The starting design is a 73-residue minibinder that lays two helices against its target, a DUF4336 domain-containing protein. Every structure and binding outcome here comes from computation, with nothing measured experimentally.

Target sequence: MEESAPGPKTRLCAFGPEIWTADGPSVSFFSFPYPTRMALIRLGDGGLFVWSPVALTAELRAEVEALGPPKFLVSPNKLHHLFLGEWKAAFPEAKLLASPGLRRRRKDLVFDADLDDAPDPGWAEDIDQVLFKGSVIMSEAVFFHHASRTAIFADLIENLPRDSVKGWRAVVARLDGVVEPNPGAPREWRLSFLDRKAARAALSRILAWKIERVLIAHGAPREHDAKAFVRRAFAWLS

Starting binder: MTPAQRVRARIMAILQVALMGLIDIARELRDGHQRGDVNDRDARDLRRGIDNGVDAVYRIRDAVILADWRDSQ

A model of the two together, with the target as the first chain:
Amino acid sequence: MEESAPGPKTRLCAFGPEIWTADGPSVSFFSFPYPTRMALIRLGDGGLFVWSPVALTAELRAEVEALGPPKFLVSPNKLHHLFLGEWKAAFPEAKLLASPGLRRRRKDLVFDADLDDAPDPGWAEDIDQVLFKGSVIMSEAVFFHHASRTAIFADLIENLPRDSVKGWRAVVARLDGVVEPNPGAPREWRLSFLDRKAARAALSRILAWKIERVLIAHGAPREHDAKAFVRRAFAWLS
Amino acid sequence: MTPAQRVRARIMAILQVALMGLIDIARELRDGHQRGDVNDRDARDLRRGIDNGVDAVYRIRDAVILADWRDSQ
Repeated sequence: MEESAPGPKTRLCAFGPEIWTADGPSVSFFSFPYPTRMALIRLGDGGLFVWSPVALTAELRAEVEALGPPKFLVSPNKLHHLFLGEWKAAFPEAKLLASPGLRRRRKDLVFDADLDDAPDPGWAEDIDQVLFKGSVIMSEAVFFHHASRTAIFADLIENLPRDSVKGWRAVVARLDGVVEPNPGAPREWRLSFLDRKAARAALSRILAWKIERVLIAHGAPREHDAKAFVRRAFAWLS
Repeated sequence: MTPAQRVRARIMAILQVALMGLIDIARELRDGHQRGDVNDRDARDLRRGIDNGVDAVYRIRDAVILADWRDSQ
């Protein structure tokens, strides 16, 4: 009897017009699995914007190549870097973008540009962005995909399904403010926003987007009442 | 919890405490600098030290996440 847990089923799934997701392997965090997810956007020129890449399996690679050439490999914050090397090796023509602090953490990688508060000309017609500043520990680039009206967050909004954590872990996750129906950033990160004026300015720019969908790296995305969901996730900032 | 799970959980909790300590240091530095208790050069040097500390905490956290713990299979 050789029944084993199934491996990750990393396949592209349509999320909206010209935007897909792929769920990656869970990573262990406080001894429970923490789901990972990437987003993939096909740009007007046919190139692919790859956000927070997950593990690159042969199956995922084939699906990505069927959609078009990867043009940008984007890490939204300095914590989302584990799989960048293998994607750059597989797609050496793709531009690798460094979020703030990432160059220092991945000196083994050659980054082609830095993420900042303005979109790269190569995606500016399809994707808007805001660099969410104000934290003494890290910044995150938040993206908005125009065609699907999707706002994309990595760790600023986490929304773990209620039944994905059990026992004492469920209590800790609820107190951290990252479990359905109460989404948000982890508590220590919220407390690190010593420049609240900068953070509120970033949030105001995000709330000006016509948000109909929210895509996140960790937990359940939101496809209705999306702007109210964003407001609820940032209630700690008001 | 297995012994390996307990060790991992303890290390992660200690890392969180270390990160909160660095945030507290950053708050004290900001307040002191605004009052003129420290000059611009020294404040910049201290901030660089805080940034290095934060990076070190996250490097250890990455290593804990990537390690092959016996109970993670």

The binder's first helix rests Met12 on target Phe29 and Phe30, and Leu19 and Ile23 on target Ile137. Its second helix sets Tyr58 against target Lys78, Leu79 and Arg105, while Asp62 forms a salt bridge with that arginine. All edits are to the binder.

The first candidate, p.Ile65Tyr, replaces a second-helix residue that grazes target Val27 and Ser28. Modelling places it level with the starting design, which is retained. The tyrosine packs on target Ser28 and Phe29 and hydrogen-bonds to the Ser28 backbone, but binder Arg47 loses its bond to the target Val136 backbone. Gain and loss may cancel.

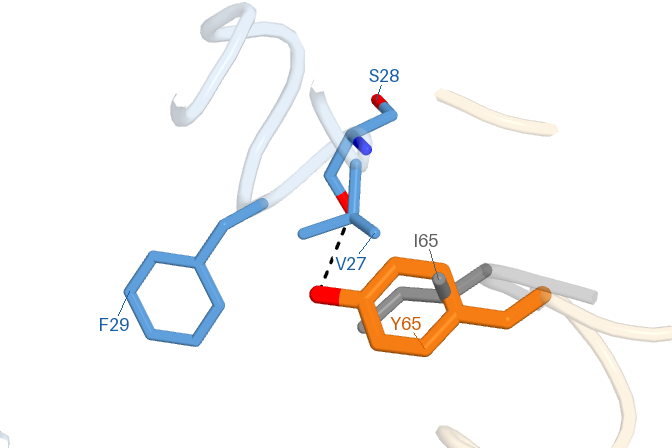
The p.Ile65Tyr edit beside target Val27, Ser28 and Phe29, with the old side chain gray, the new one orange and target residues blue. Dashes in these pictures mark polar contacts in a single prediction; the text follows the consensus of the predictions, so the two can differ.

Next, p.Ala9His enlarges a first-helix residue that brushes target Phe30 and Ser31. Predicted binding holds steady, and the edit is dropped. The histidine reaches target Trp168 while binder Arg47 leaves target Val136, perhaps another even trade.

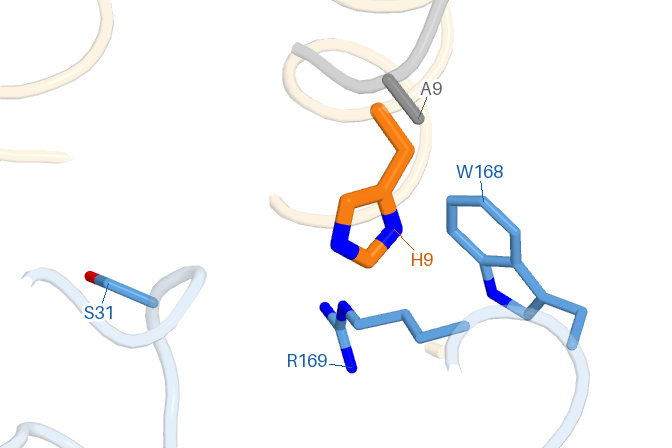
The p.Ala9His edit with target Ser31, Trp168 and Arg169.

In p.Leu19Tyr, the first-helix leucine lying on target Ile137 becomes aromatic. This is predicted to reduce affinity sharply, and no reliable bound arrangement emerges. A snug aliphatic contact may have no room for a large ring and its hydroxyl.

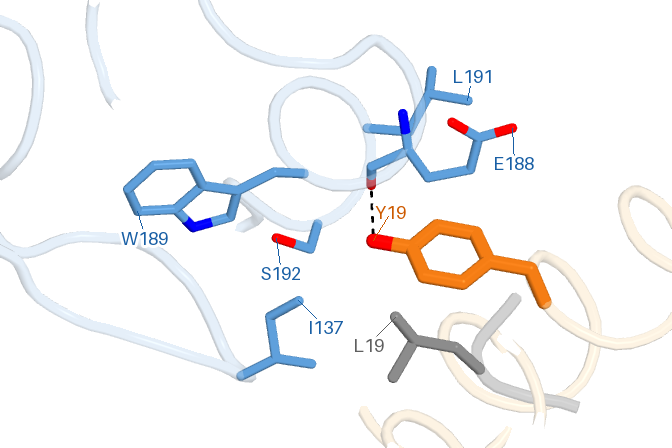
The p.Leu19Tyr edit among target Ile137, Glu188, Trp189, Leu191 and Ser192.

Farther along that helix, p.Arg27Phe replaces an arginine packed against target Leu194. Modelling puts it far below the starting design, again without a dependable placement. Although leucine is a hydrophobic partner, this position may need a flexible chain with a polar tip.

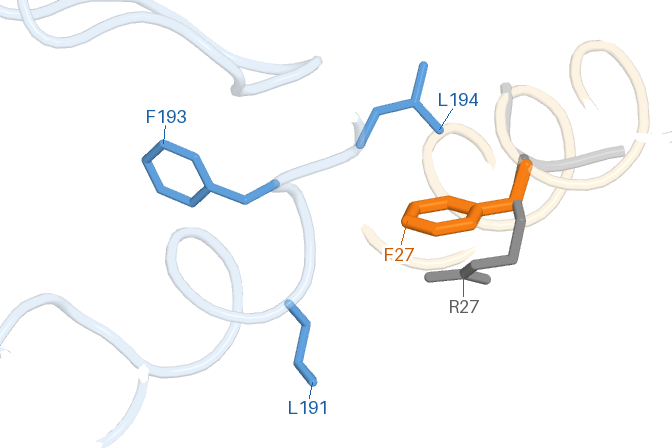
The p.Arg27Phe edit near target Leu191, Phe193 and Leu194.

The candidate p.Gln5Tyr + p.Arg27Phe + p.Asp62Gln alters a faint contact with target Ser31, the packing on Leu194, and the aspartate that bonds to target His81 and Arg105. Predicted binding weakens greatly, and the complex cannot be modelled with confidence. Since p.Arg27Phe does this alone, we cannot judge the other two edits.

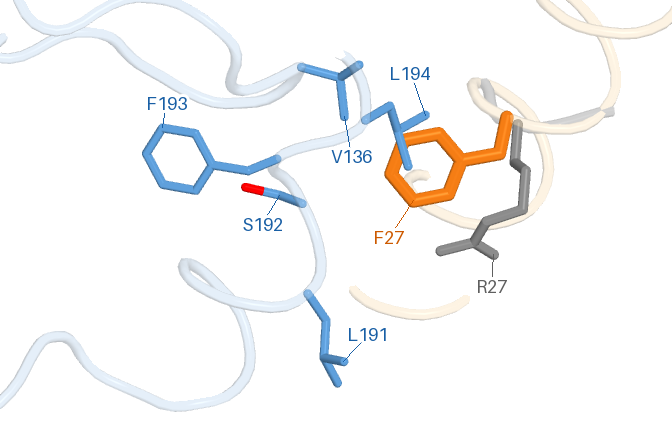
The p.Arg27Phe edit, overlaid on the earlier design's pose, with target Val136, Leu191, Ser192 and Leu194.

In p.Leu19Glu + p.Arg30Lys + p.Arg59Lys, the original residues respectively pack on target Ile137, hydrogen-bond to the Leu194 backbone, and skim Arg104 and Arg105. The combination is predicted to lower affinity severely and yields no trustworthy complex. Burying a charge against Ile137 is a plausible cause, although the lysines may contribute.

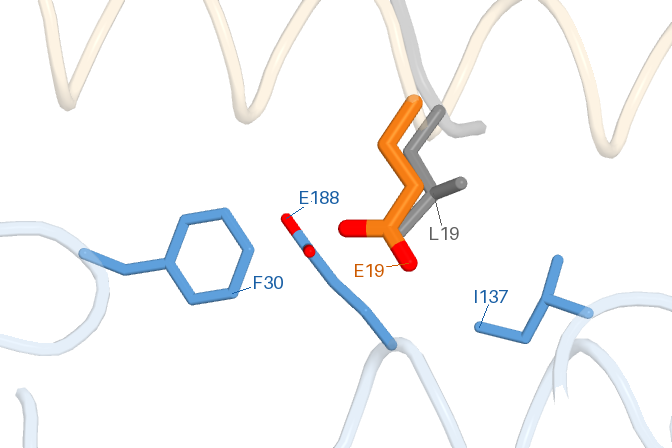
The p.Leu19Glu edit with target Phe30, Ile137 and Glu188.

The edit p.Gln16His changes a first-helix residue in marginal contact with target Phe30 and Glu188. Modelling places it far above the starting design, making it the best design so far. The histidine packs on both residues and hydrogen-bonds to Glu188, so its polar ring seems well suited to a site that is part aromatic, part acidic. Binder Arg61 also gains a salt bridge to Glu188, and binder Tyr58 and Ile65 settle on target Ile137 and Phe29, though a few contacts elsewhere lapse.

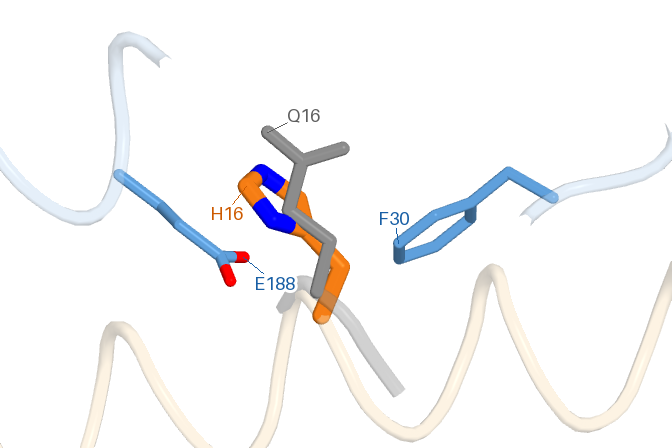
The p.Gln16His edit beside target Phe30 and Glu188.

From this new base, p.His16Asn swaps the ring touching target Phe30 and Glu188 for a small amide. Predicted binding weakens greatly, so histidine stays. Asparagine keeps the hydrogen bond and the Phe30 contact but does not pack on Glu188, and the gains at binder positions 58, 61 and 65 vanish. As both amides fare worse, the ring's shape probably matters beyond its hydrogen bond.

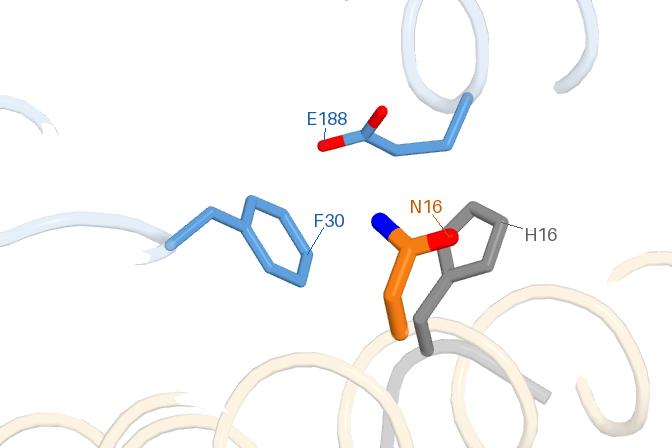
The p.His16Asn edit beside target Phe30 and Glu188.

With p.Ile65Leu, the residue now resting on target Phe29 becomes its isomer. The computed effect is a large loss of affinity. Leucine still touches Phe29, but the binder's Arg61 salt bridge disappears, along with Asp68 packing on target Ser28 and Trp69 on target Pro25. The altered branching may shift this end of the helix. Tyrosine was tolerated in the starting design, so bulk alone is an unlikely explanation.

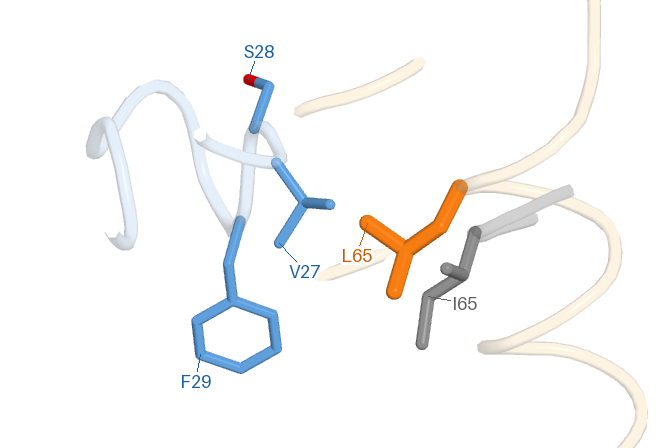
The p.Ile65Leu edit along target Val27, Ser28 and Phe29.

The candidate p.Tyr58Phe removes the hydroxyl from a ring surrounded by target Lys78, Leu79, Arg105 and Ile137. Modelling ranks it above the best design so far, and it is carried forward with His16. The ring keeps the same partners, so contacts do not explain the gain. Possibly the hydroxyl was costly to bury without a hydrogen-bonding partner.

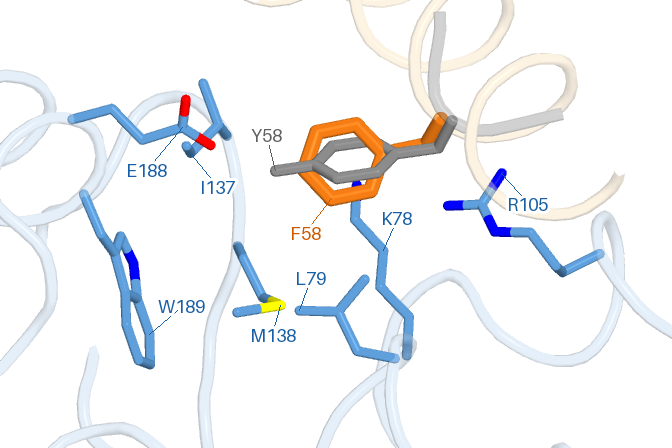
The p.Tyr58Phe edit with target Lys78, Leu79, Arg105, Ile137 and Met138.

On the first helix, p.Ala13Glu adds charge where alanine just reaches target Phe30. Predicted binding is essentially unchanged, and the edit is not kept. Glutamate likewise only grazes Phe30, apparently finding no partner, while binder Arg61 slips off target Phe29.

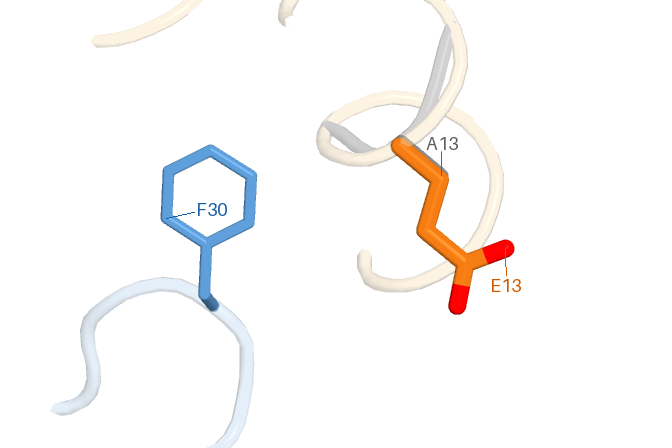
The p.Ala13Glu edit near target Phe30.

On the second helix, p.Leu66Phe enlarges a residue now only lightly touching target Leu82. This is expected to reduce affinity strongly. The ring does pack on Leu82, but binder Met12 leaves target Phe29, Met20 leaves target Leu191, and His16 loses its bond to target Glu188. Binder Arg61 also approaches the like-charged target Arg105. The added bulk may lever the binder out of position.

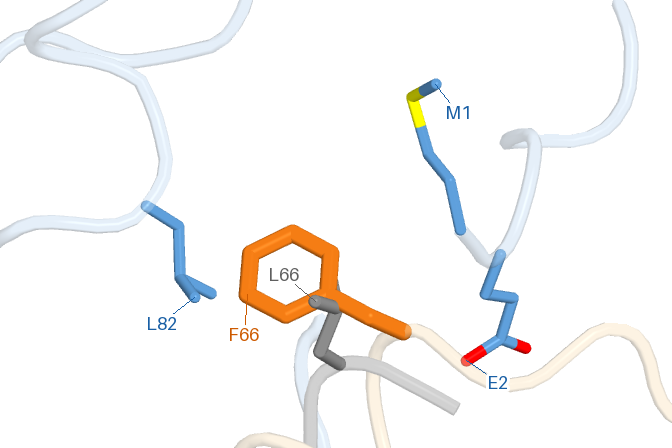
The p.Leu66Phe edit with target Met1, Glu2 and Leu82.

The edit p.Val17Pro changes a first-helix residue with no lasting target contact. Modelling places it level with the best design so far, which stands. Proline also stays clear of the target, and binder Arg61 loses its packing on target Phe29. Proline usually strains a helix, yet no clear penalty appears here.

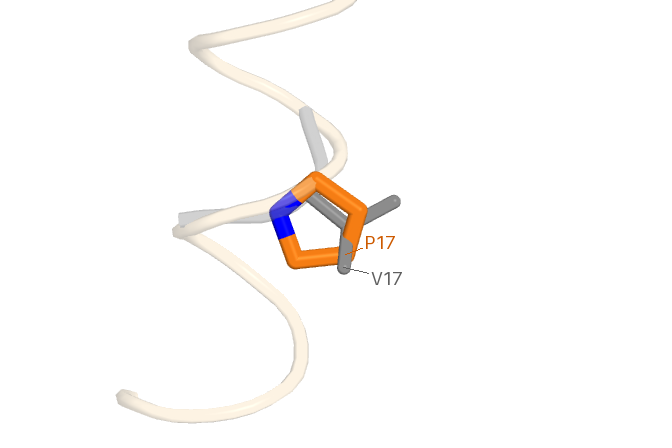
The p.Val17Pro edit, with no target residue close enough to be drawn.

In p.Met1Ala + p.Arg27Lys + p.Asp68Glu, the N-terminal methionine brushes target Ser31, the arginine lies on Leu194, and the aspartate lies on Ser28. Predicted binding weakens, and the candidate is set aside. Alanine makes no steady contact, lysine keeps the Leu194 packing, and glutamate adds a hydrogen bond to Ser28, while binder Trp69 leaves target Val27. The loss cannot be assigned to any one edit.

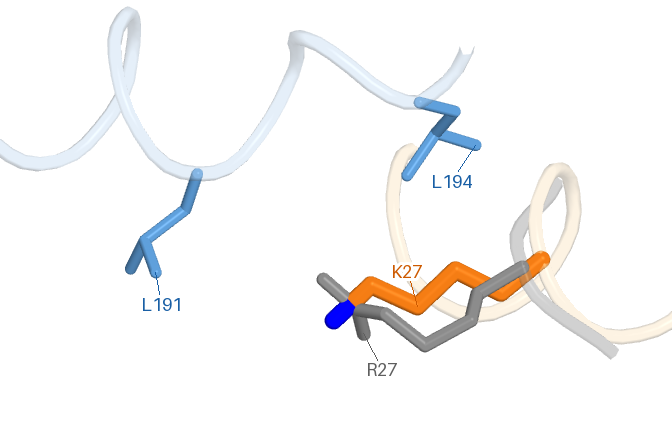
The p.Arg27Lys edit beside target Leu191 and Leu194.

The candidate p.Ala13Glu + p.Val17Pro + p.Arg61Phe combines the edits near target Phe30 and away from the interface with replacement of an arginine that packs on target Phe29 and Phe30 and pairs with Glu188. Together they are predicted to enhance affinity, and all three are kept. Phe61 packs on both target rings, giving up the salt bridge, while Glu13 now forms one with target Arg174 and binder Asp62 packs on target His81. The first two edits were neutral separately, which points toward aromatic packing by Phe61, but that edit is never tested alone and the three may cooperate.

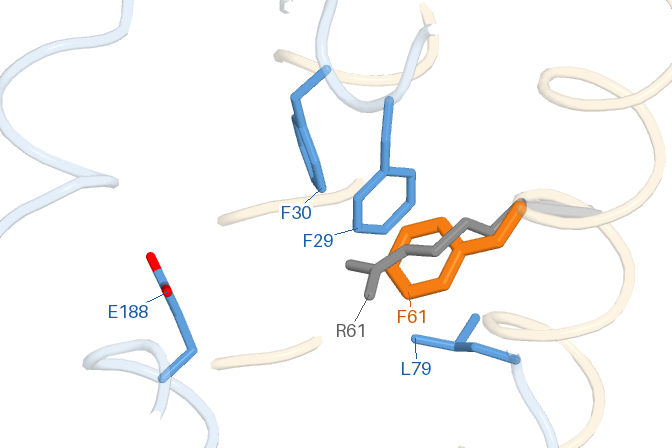
The p.Arg61Phe edit with target Phe29, Phe30, Leu79 and Glu188.

This candidate is the best overall, carrying p.Ala13Glu + p.Gln16His + p.Val17Pro + p.Tyr58Phe + p.Arg61Phe. Its interface is modelled with confidence, and its predicted binding is far better than the starting design's.

Final binder: MTPAQRVRARIMEILHPALMGLIDIARELRDGHQRGDVNDRDARDLRRGIDNGVDAVFRIFDAVILADWRDSQ

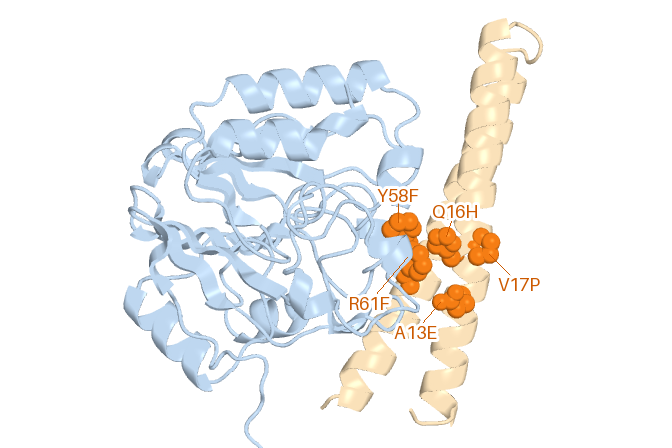
The whole final complex, with the target pale blue, the binder pale orange and side chains that differ from the start as orange spheres.

For this target, the predictions favor close hydrophobic packing on two patches. Target Phe29 and Phe30 take binder Met12, Phe61 and Ile65, while target Ile137 takes Leu19, Ile23, Val54 and Phe58. The best-supported choices are histidine at binder position 16, linking target Phe30 and Glu188, and a ring without a hydroxyl at 58. Around these patches, the best model sets binder acids at 13, 55 and 62 against target Arg174, Arg104 and Arg105, and binder arginines at 27 and 30 against the target backbone at Leu191 and Leu194.

The predictions disfavor tyrosine and probably charge at binder position 19, an amide at 16, phenylalanine at 27 or 66, and leucine at 65. An added contact appears worthwhile only when the rest of the interface stays seated.